User: The target is the anti-sigma F factor antagonist from Jeotgalibacillus, and the binder is an antibody Fv. Which site does it cover?

Target sequence: MACKVEAEIKGNILLLRMEGELDHHEVESIRSELTQLMDKNEIKHLVLNLSNLEFMDSSGLGLILGRYKSIQKAGGNVVLCSASPQVKRLFEMSGMFRILMVELSEERAFSRLGAVQ

Starting antibody: VH: QVQLVQSGAEVKKPGASVKVSCKAFGYTFAFYPMHWVRQAPGQGLEWVGWIFPLRGSTNYAQKFQGRVTMTRDTSISTAYMELSRLRSDDTAVYYCARFNMRKSALDIWGQGTMVTVSS VL: DIQMTQSPSSVSASVGDRVTIACRASESKGNTLNWYQQRPGKAPQLLIYAISTLQSGVPSRFSGSGSGTDFTLTINSLQPEDFATYYCQQSDYYSSTFGGGTKLEIK

Expert: The site is mostly helical. Target Leu61, Leu65, Leu90 and Met93 form a hydrophobic patch, while nearby loops carry Phe55 and the acidic pair Glu21 and Asp23. Numbering runs sequentially along each chain shown. All structures and binding outcomes here are computational predictions, and none comes from an assay.

User: What do heavy-chain M101W and R102K do?

Expert: Predicted affinity falls sharply. In the starting design, heavy-chain Met101 rests against target Asp57, Ser58 and Leu90, while Arg102 forms salt bridges with target Glu21 and Asp23 and lies against Phe55. The variant has no reliable pose, so crowding by tryptophan and the shorter reach of lysine are only possible explanations.

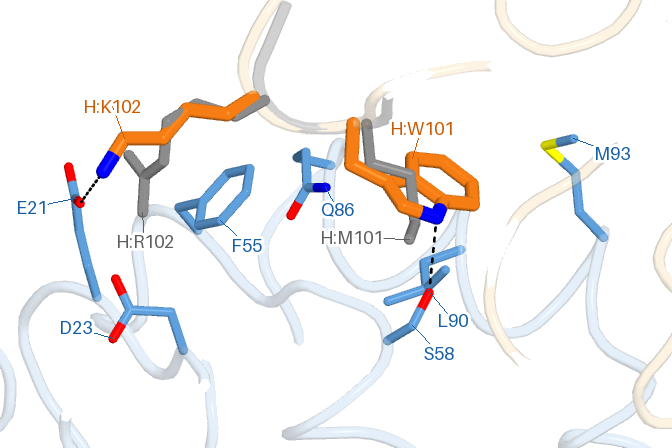
Heavy-chain M101W and R102K, with old side chains gray, new ones orange, and target residues including Glu21, Asp23 and Phe55 blue. In every panel, a dashed line is a polar contact in that particular model; a bond that most other predictions lack is treated as absent in the text.

User: How about heavy-chain A30D, R55S, N100S and R102K?

Expert: This variant is far inferior by the score, and its placement is uncertain. Heavy-chain Ala30 and Asn100 have no stable target contacts to lose. Removing Arg55 should ease repulsion from target Arg98, but any benefit may be outweighed by disturbing the salt bridges of heavy-chain Arg102.

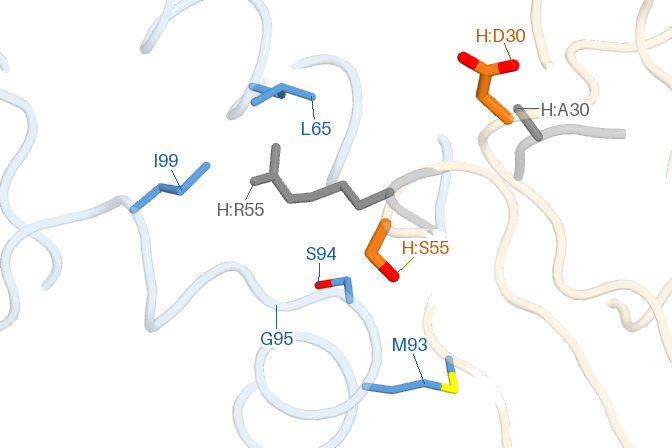
Heavy-chain R55S and A30D, shown with target Leu65, Met93, Ser94 and Gly95.

User: And heavy-chain R55S with R102L?

Expert: It is much less likely to bind, by the model. No dependable pose emerges, but leucine has no charge to offer target Glu21 and Asp23, which plausibly costs more than relieving the repulsion near target Arg98 gains.

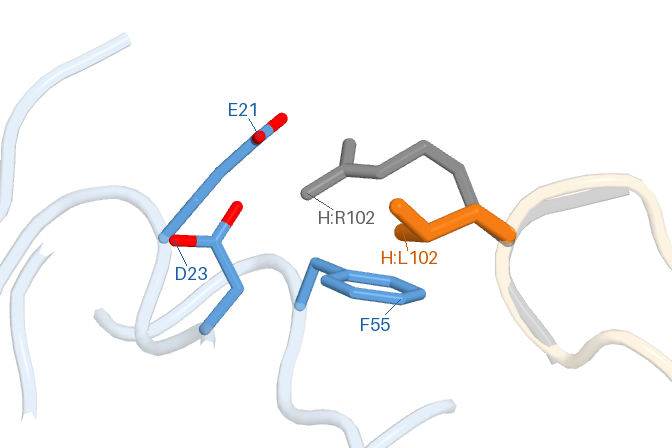
Heavy-chain R102L overlaid on the earlier pose, beside target Glu21, Asp23 and Phe55.

User: What happens with heavy-chain F31Q and R102Y?

Expert: Predicted affinity falls steeply. Glutamine replaces a ring that touches target Ser58. Tyrosine could in principle lie against target Phe55, but it cannot form arginine's salt bridges. Where either new side chain sits is unresolved.

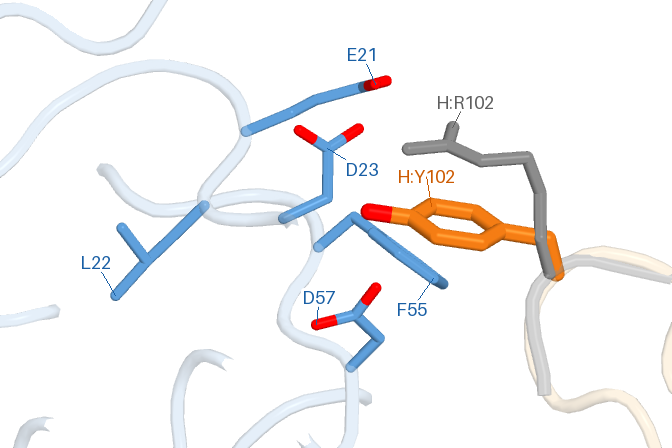
Heavy-chain R102Y overlaid on the earlier pose, near target Glu21, Asp23, Phe55 and Asp57.

User: What about heavy-chain F52M with light-chain Y93M?

Expert: By the score, it is far inferior. Heavy-chain Phe52 nestles among target Leu61, Leu90, Met93 and Ser94. Light-chain Tyr93 hydrogen-bonds to target Gln86 and also contacts Arg89, Leu90 and Met93. The variant cannot be placed reliably; flexible methionines may be poor substitutes for these flat rings and the tyrosine hydroxyl.

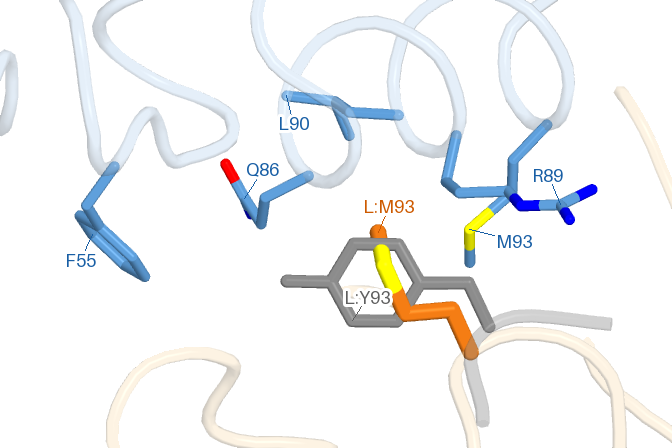
Light-chain Y93M among target Gln86, Arg89, Leu90 and Met93.

User: Suppose the mutations are heavy-chain F52R and light-chain Y94H?

Expert: Binding becomes much less likely, by the model, with no clear pose. Arginine would bring a charge into the hydrophobic patch, which is probably costly. Histidine also replaces a tyrosine that leans on target Arg89 and hydrogen-bonds to target Glu92.

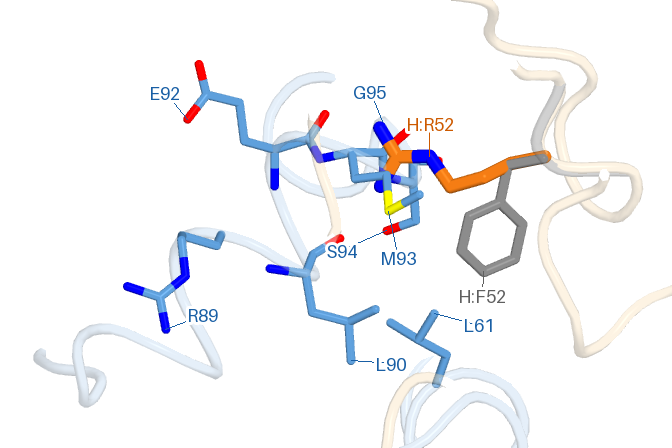
Heavy-chain F52R overlaid on the earlier pose, with target Leu61, Leu90, Met93 and Ser94.

User: How do heavy-chain R102K and light-chain Y94F fare?

Expert: Predicted affinity falls, though less than for the earlier variants. Both mutations are conservative: lysine keeps the charge but lacks arginine's forked hydrogen-bonding group, and phenylalanine keeps the ring but lacks a hydroxyl for target Glu92. That may soften the loss, although the new contacts are uncertain.

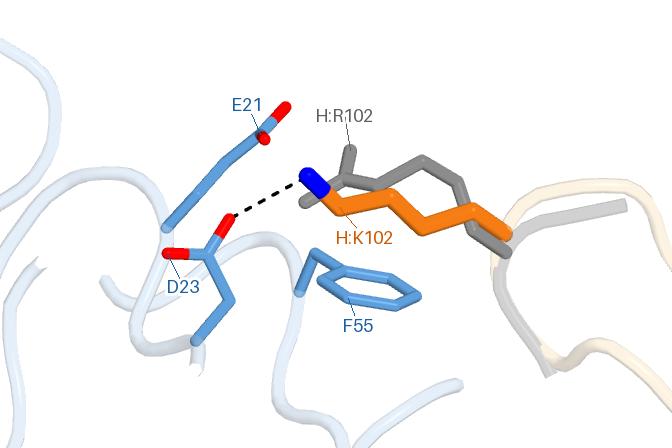
Heavy-chain R102K beside target Glu21, Asp23 and Phe55.

User: And heavy-chain M101G with light-chain Y94Q?

Expert: The pair is far inferior by the score. Glycine removes the side chain that meets target Asp57, Ser58 and Leu90, and may loosen CDR-H3. Glutamine removes the ring beside target Arg89 and Glu92. Without a trustworthy pose, the cause stays open.

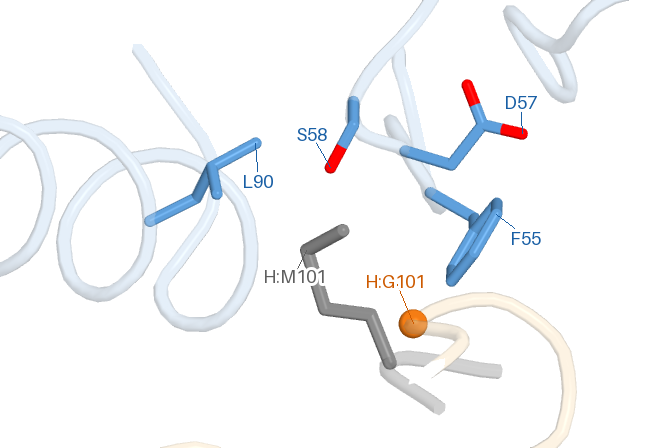
Heavy-chain M101G with target Phe55, Asp57, Ser58 and Leu90.

User: What comes of heavy-chain F31H and F52V?

Expert: There is a large fall in predicted affinity, and no settled pose. Valine is probably too short to fill phenylalanine's place between target Leu61, Leu90 and Met93, while histidine would put a more polar ring beside target Ser58.

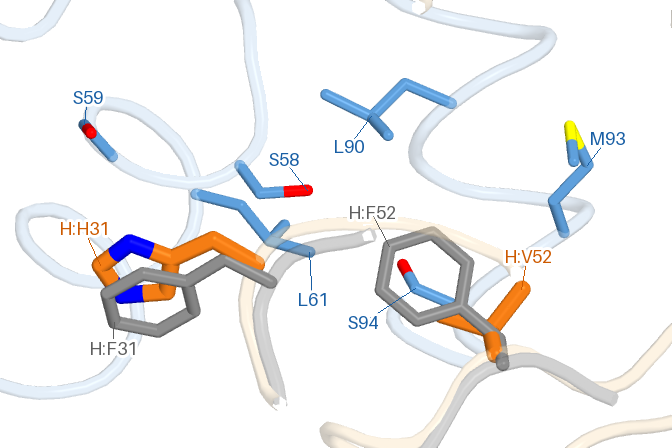
Heavy-chain F52V and F31H with target Ser58, Leu61, Leu90 and Met93.

User: How about heavy-chain Y32R and S57L?

Expert: Predicted affinity rises, and this variant replaces the starting design as the current lead. Heavy-chain Arg32 only grazes target Ser58, as the tyrosine does. In CDR-H2, leucine trades serine's hydrogen bond to the target Met93 backbone for packing against Gly95. Heavy-chain Arg55 also loses its close approach to the like-charged target Arg98. The new packing and reduced repulsion may explain the gain, but neither mutation is tested alone.

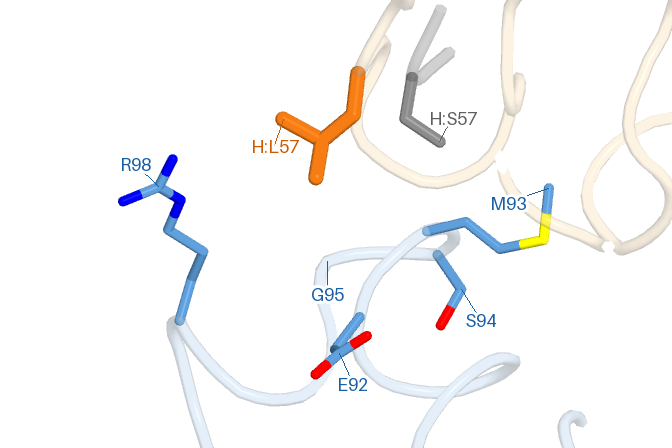
Heavy-chain S57L near target Met93, Gly95 and Arg98.

User: On that lead, what do heavy-chain P33Q and L54H do?

Expert: They make it much less likely to bind, by the model. In the current lead, heavy-chain Pro33 touches target Met93, and heavy-chain Leu54 touches target Leu65. Polar replacements probably suit these greasy partners poorly, though the variant's own contacts cannot be assigned.

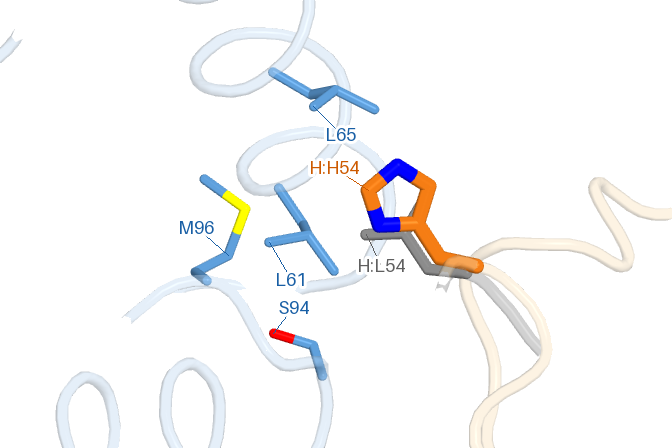
Heavy-chain L54H overlaid on the earlier pose, with target Leu61, Leu65, Ser94 and Met96.

User: And heavy-chain F31Y with M101V?

Expert: Predicted affinity falls a long way. In the current lead, heavy-chain Phe31 lies along target Ser58, Leu61, Gly62 and Leu65, where an added hydroxyl may fit badly. Short, branched valine may also miss methionine's contacts with target Asp57, Ser58 and Leu90. There is no firm pose to confirm either idea.

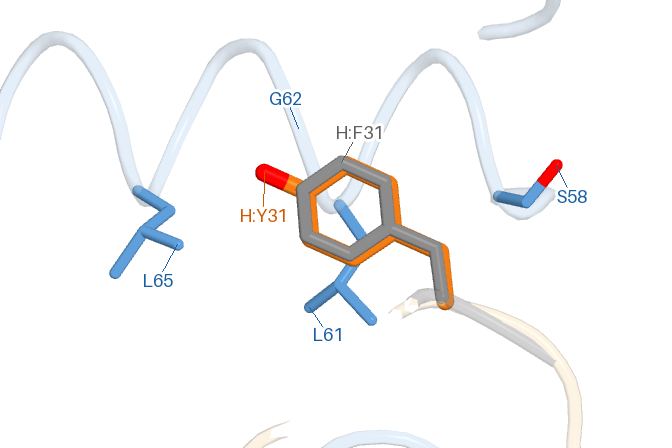
Heavy-chain F31Y overlaid on the earlier pose, along target Ser58, Leu61, Gly62 and Leu65.

User: What is the result of heavy-chain W50Y and L54M?

Expert: The variant is inferior by the score. Tyrosine keeps tryptophan's contact with target Met93. Methionine keeps leucine's contact with target Leu65 and adds Leu61, Ser94 and Met96. These contacts do not explain the decline, and touching more residues evidently need not help.

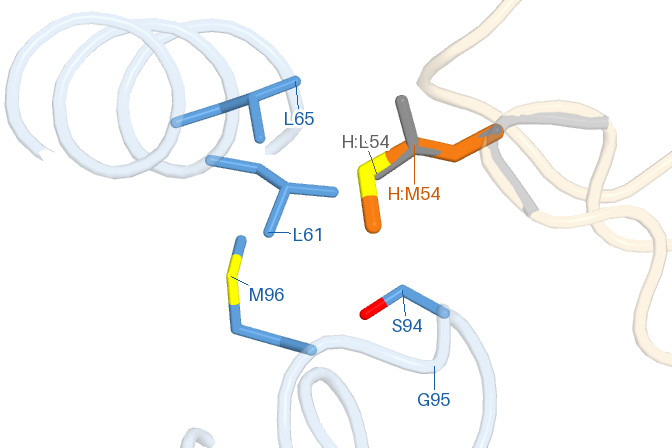
Heavy-chain L54M among target Leu61, Leu65, Ser94 and Met96.

User: What about heavy-chain R55T and R102L?

Expert: By the model, this variant is far less likely to bind, and its position is unclear. In the current lead, heavy-chain Arg55 hydrogen-bonds to the backbone of target Gly95, which threonine may not reach. Leucine again removes the charge that pairs with target Glu21 and Asp23.

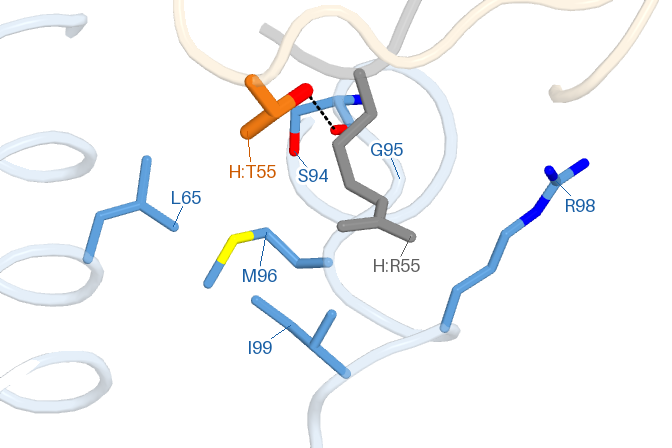
Heavy-chain R55T near target Gly95, Met96 and Arg98.

User: How do heavy-chain F31Y, L57D and R102I fare with light-chain Y93R?

Expert: Together they are far inferior by the score, with no credible pose. Isoleucine cannot keep the salt bridges, aspartate replaces the leucine against target Gly95, and tyrosine adds a hydroxyl near target Leu61. The light-chain arginine replaces the ring bonded to target Gln86 and might repel target Arg89. Any of these could contribute.

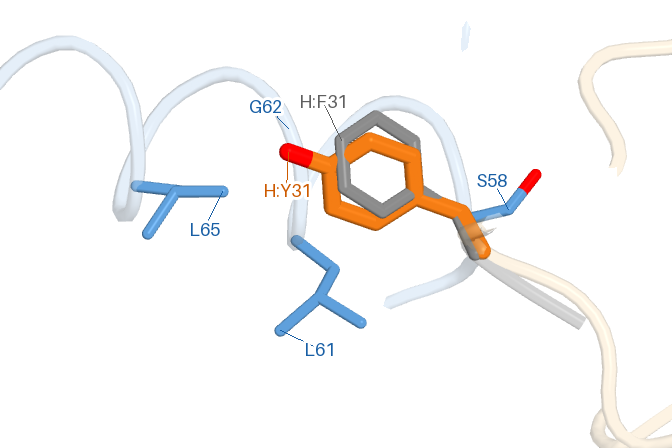
Heavy-chain F31Y superimposed on the earlier pose, with target Ser58, Leu61, Gly62 and Leu65.

User: And heavy-chain T28D, R55K and N100S with light-chain S91D?

Expert: This variant is superior by the score, so all four mutations join the current lead. Heavy-chain Lys55 stays against target Gly95 but gives up arginine's backbone hydrogen bond. The other three positions have no persistent target contact before or after. Heavy-chain Met101 gains a contact with target Phe55, so a subtle loop adjustment is possible, but no single mutation can take the credit.

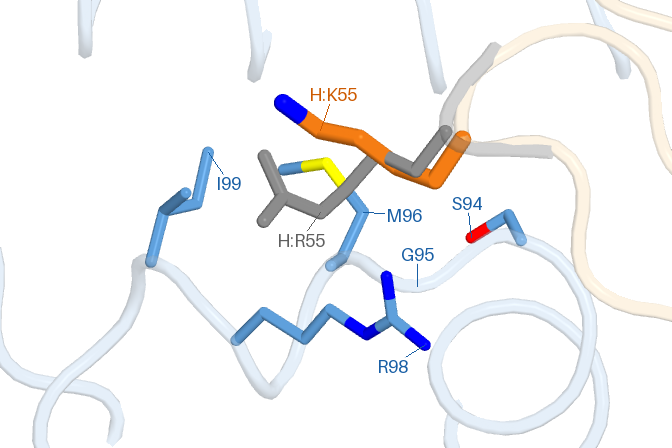
Heavy-chain R55K near target Ser94, Gly95 and Arg98.

User: What happens with heavy-chain F31L and light-chain Y94E?

Expert: Predicted affinity rises, and both mutations are kept. Heavy-chain Leu31 touches only target Leu61, whereas phenylalanine also reaches Ser58, Gly62 and Leu65. Light-chain Glu94 loses tyrosine's contacts with target Arg89 and Glu92, including the hydrogen bond, and makes no lasting new ones. The contacts leave this gain unexplained.

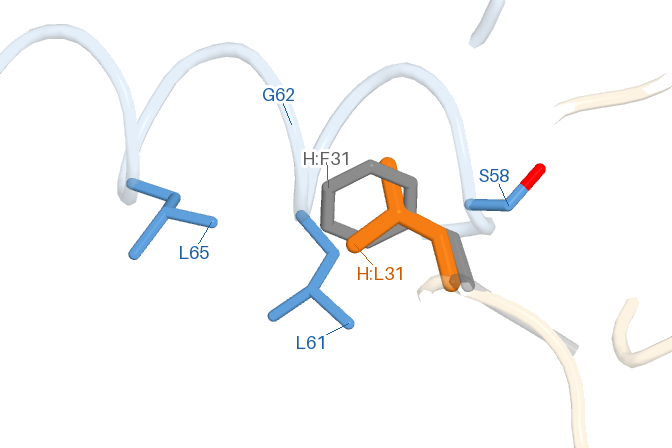
Heavy-chain F31L with target Ser58, Leu61, Gly62 and Leu65.

User: Which design is best overall, and what does this target want from a binder?

Expert: That last variant is best, with predicted affinity far above the start and a confidently modelled interface. It carries heavy-chain T28D, F31L, Y32R, R55K, S57L and N100S, plus light-chain S91D and Y94E.

Final antibody: VH: QVQLVQSGAEVKKPGASVKVSCKAFGYDFALRPMHWVRQAPGQGLEWVGWIFPLKGLTNYAQKFQGRVTMTRDTSISTAYMELSRLRSDDTAVYYCARFSMRKSALDIWGQGTMVTVSS VL: DIQMTQSPSSVSASVGDRVTIACRASESKGNTLNWYQQRPGKAPQLLIYAISTLQSGVPSRFSGSGSGTDFTLTINSLQPEDFATYYCQQDDYESSTFGGGTKLEIK

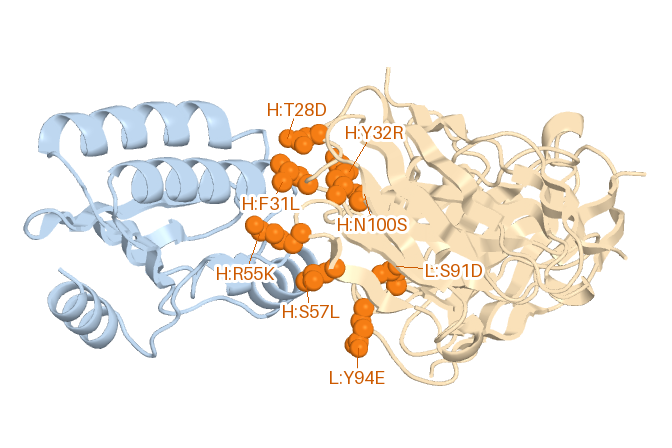
The whole final complex, with the target pale blue, the antibody pale orange, and side chains that differ from the start as orange spheres.

Because the mutations come in groups, the preferences at each position are inferences. The predictions favor arginine at heavy-chain 102, pairing with target Glu21 and Asp23, beside a long, flexible Met101. They favor aromatic rings at heavy-chain Phe52 and Trp50, which join Pro33 around target Met93, and at light-chain Tyr93, which also hydrogen-bonds to target Gln86.

Around that core, they favor leucines at heavy-chain 31, 54 and 57, against target Leu61, Leu65 and Gly95 respectively. Heavy-chain 55 accepts lysine, and light-chain 94 can do without its ring.

The predictions argue against replacing heavy-chain Arg102, even with lysine, markedly resizing Met101, removing the core aromatic rings, or putting polar or charged side chains against the target's hydrophobic patch.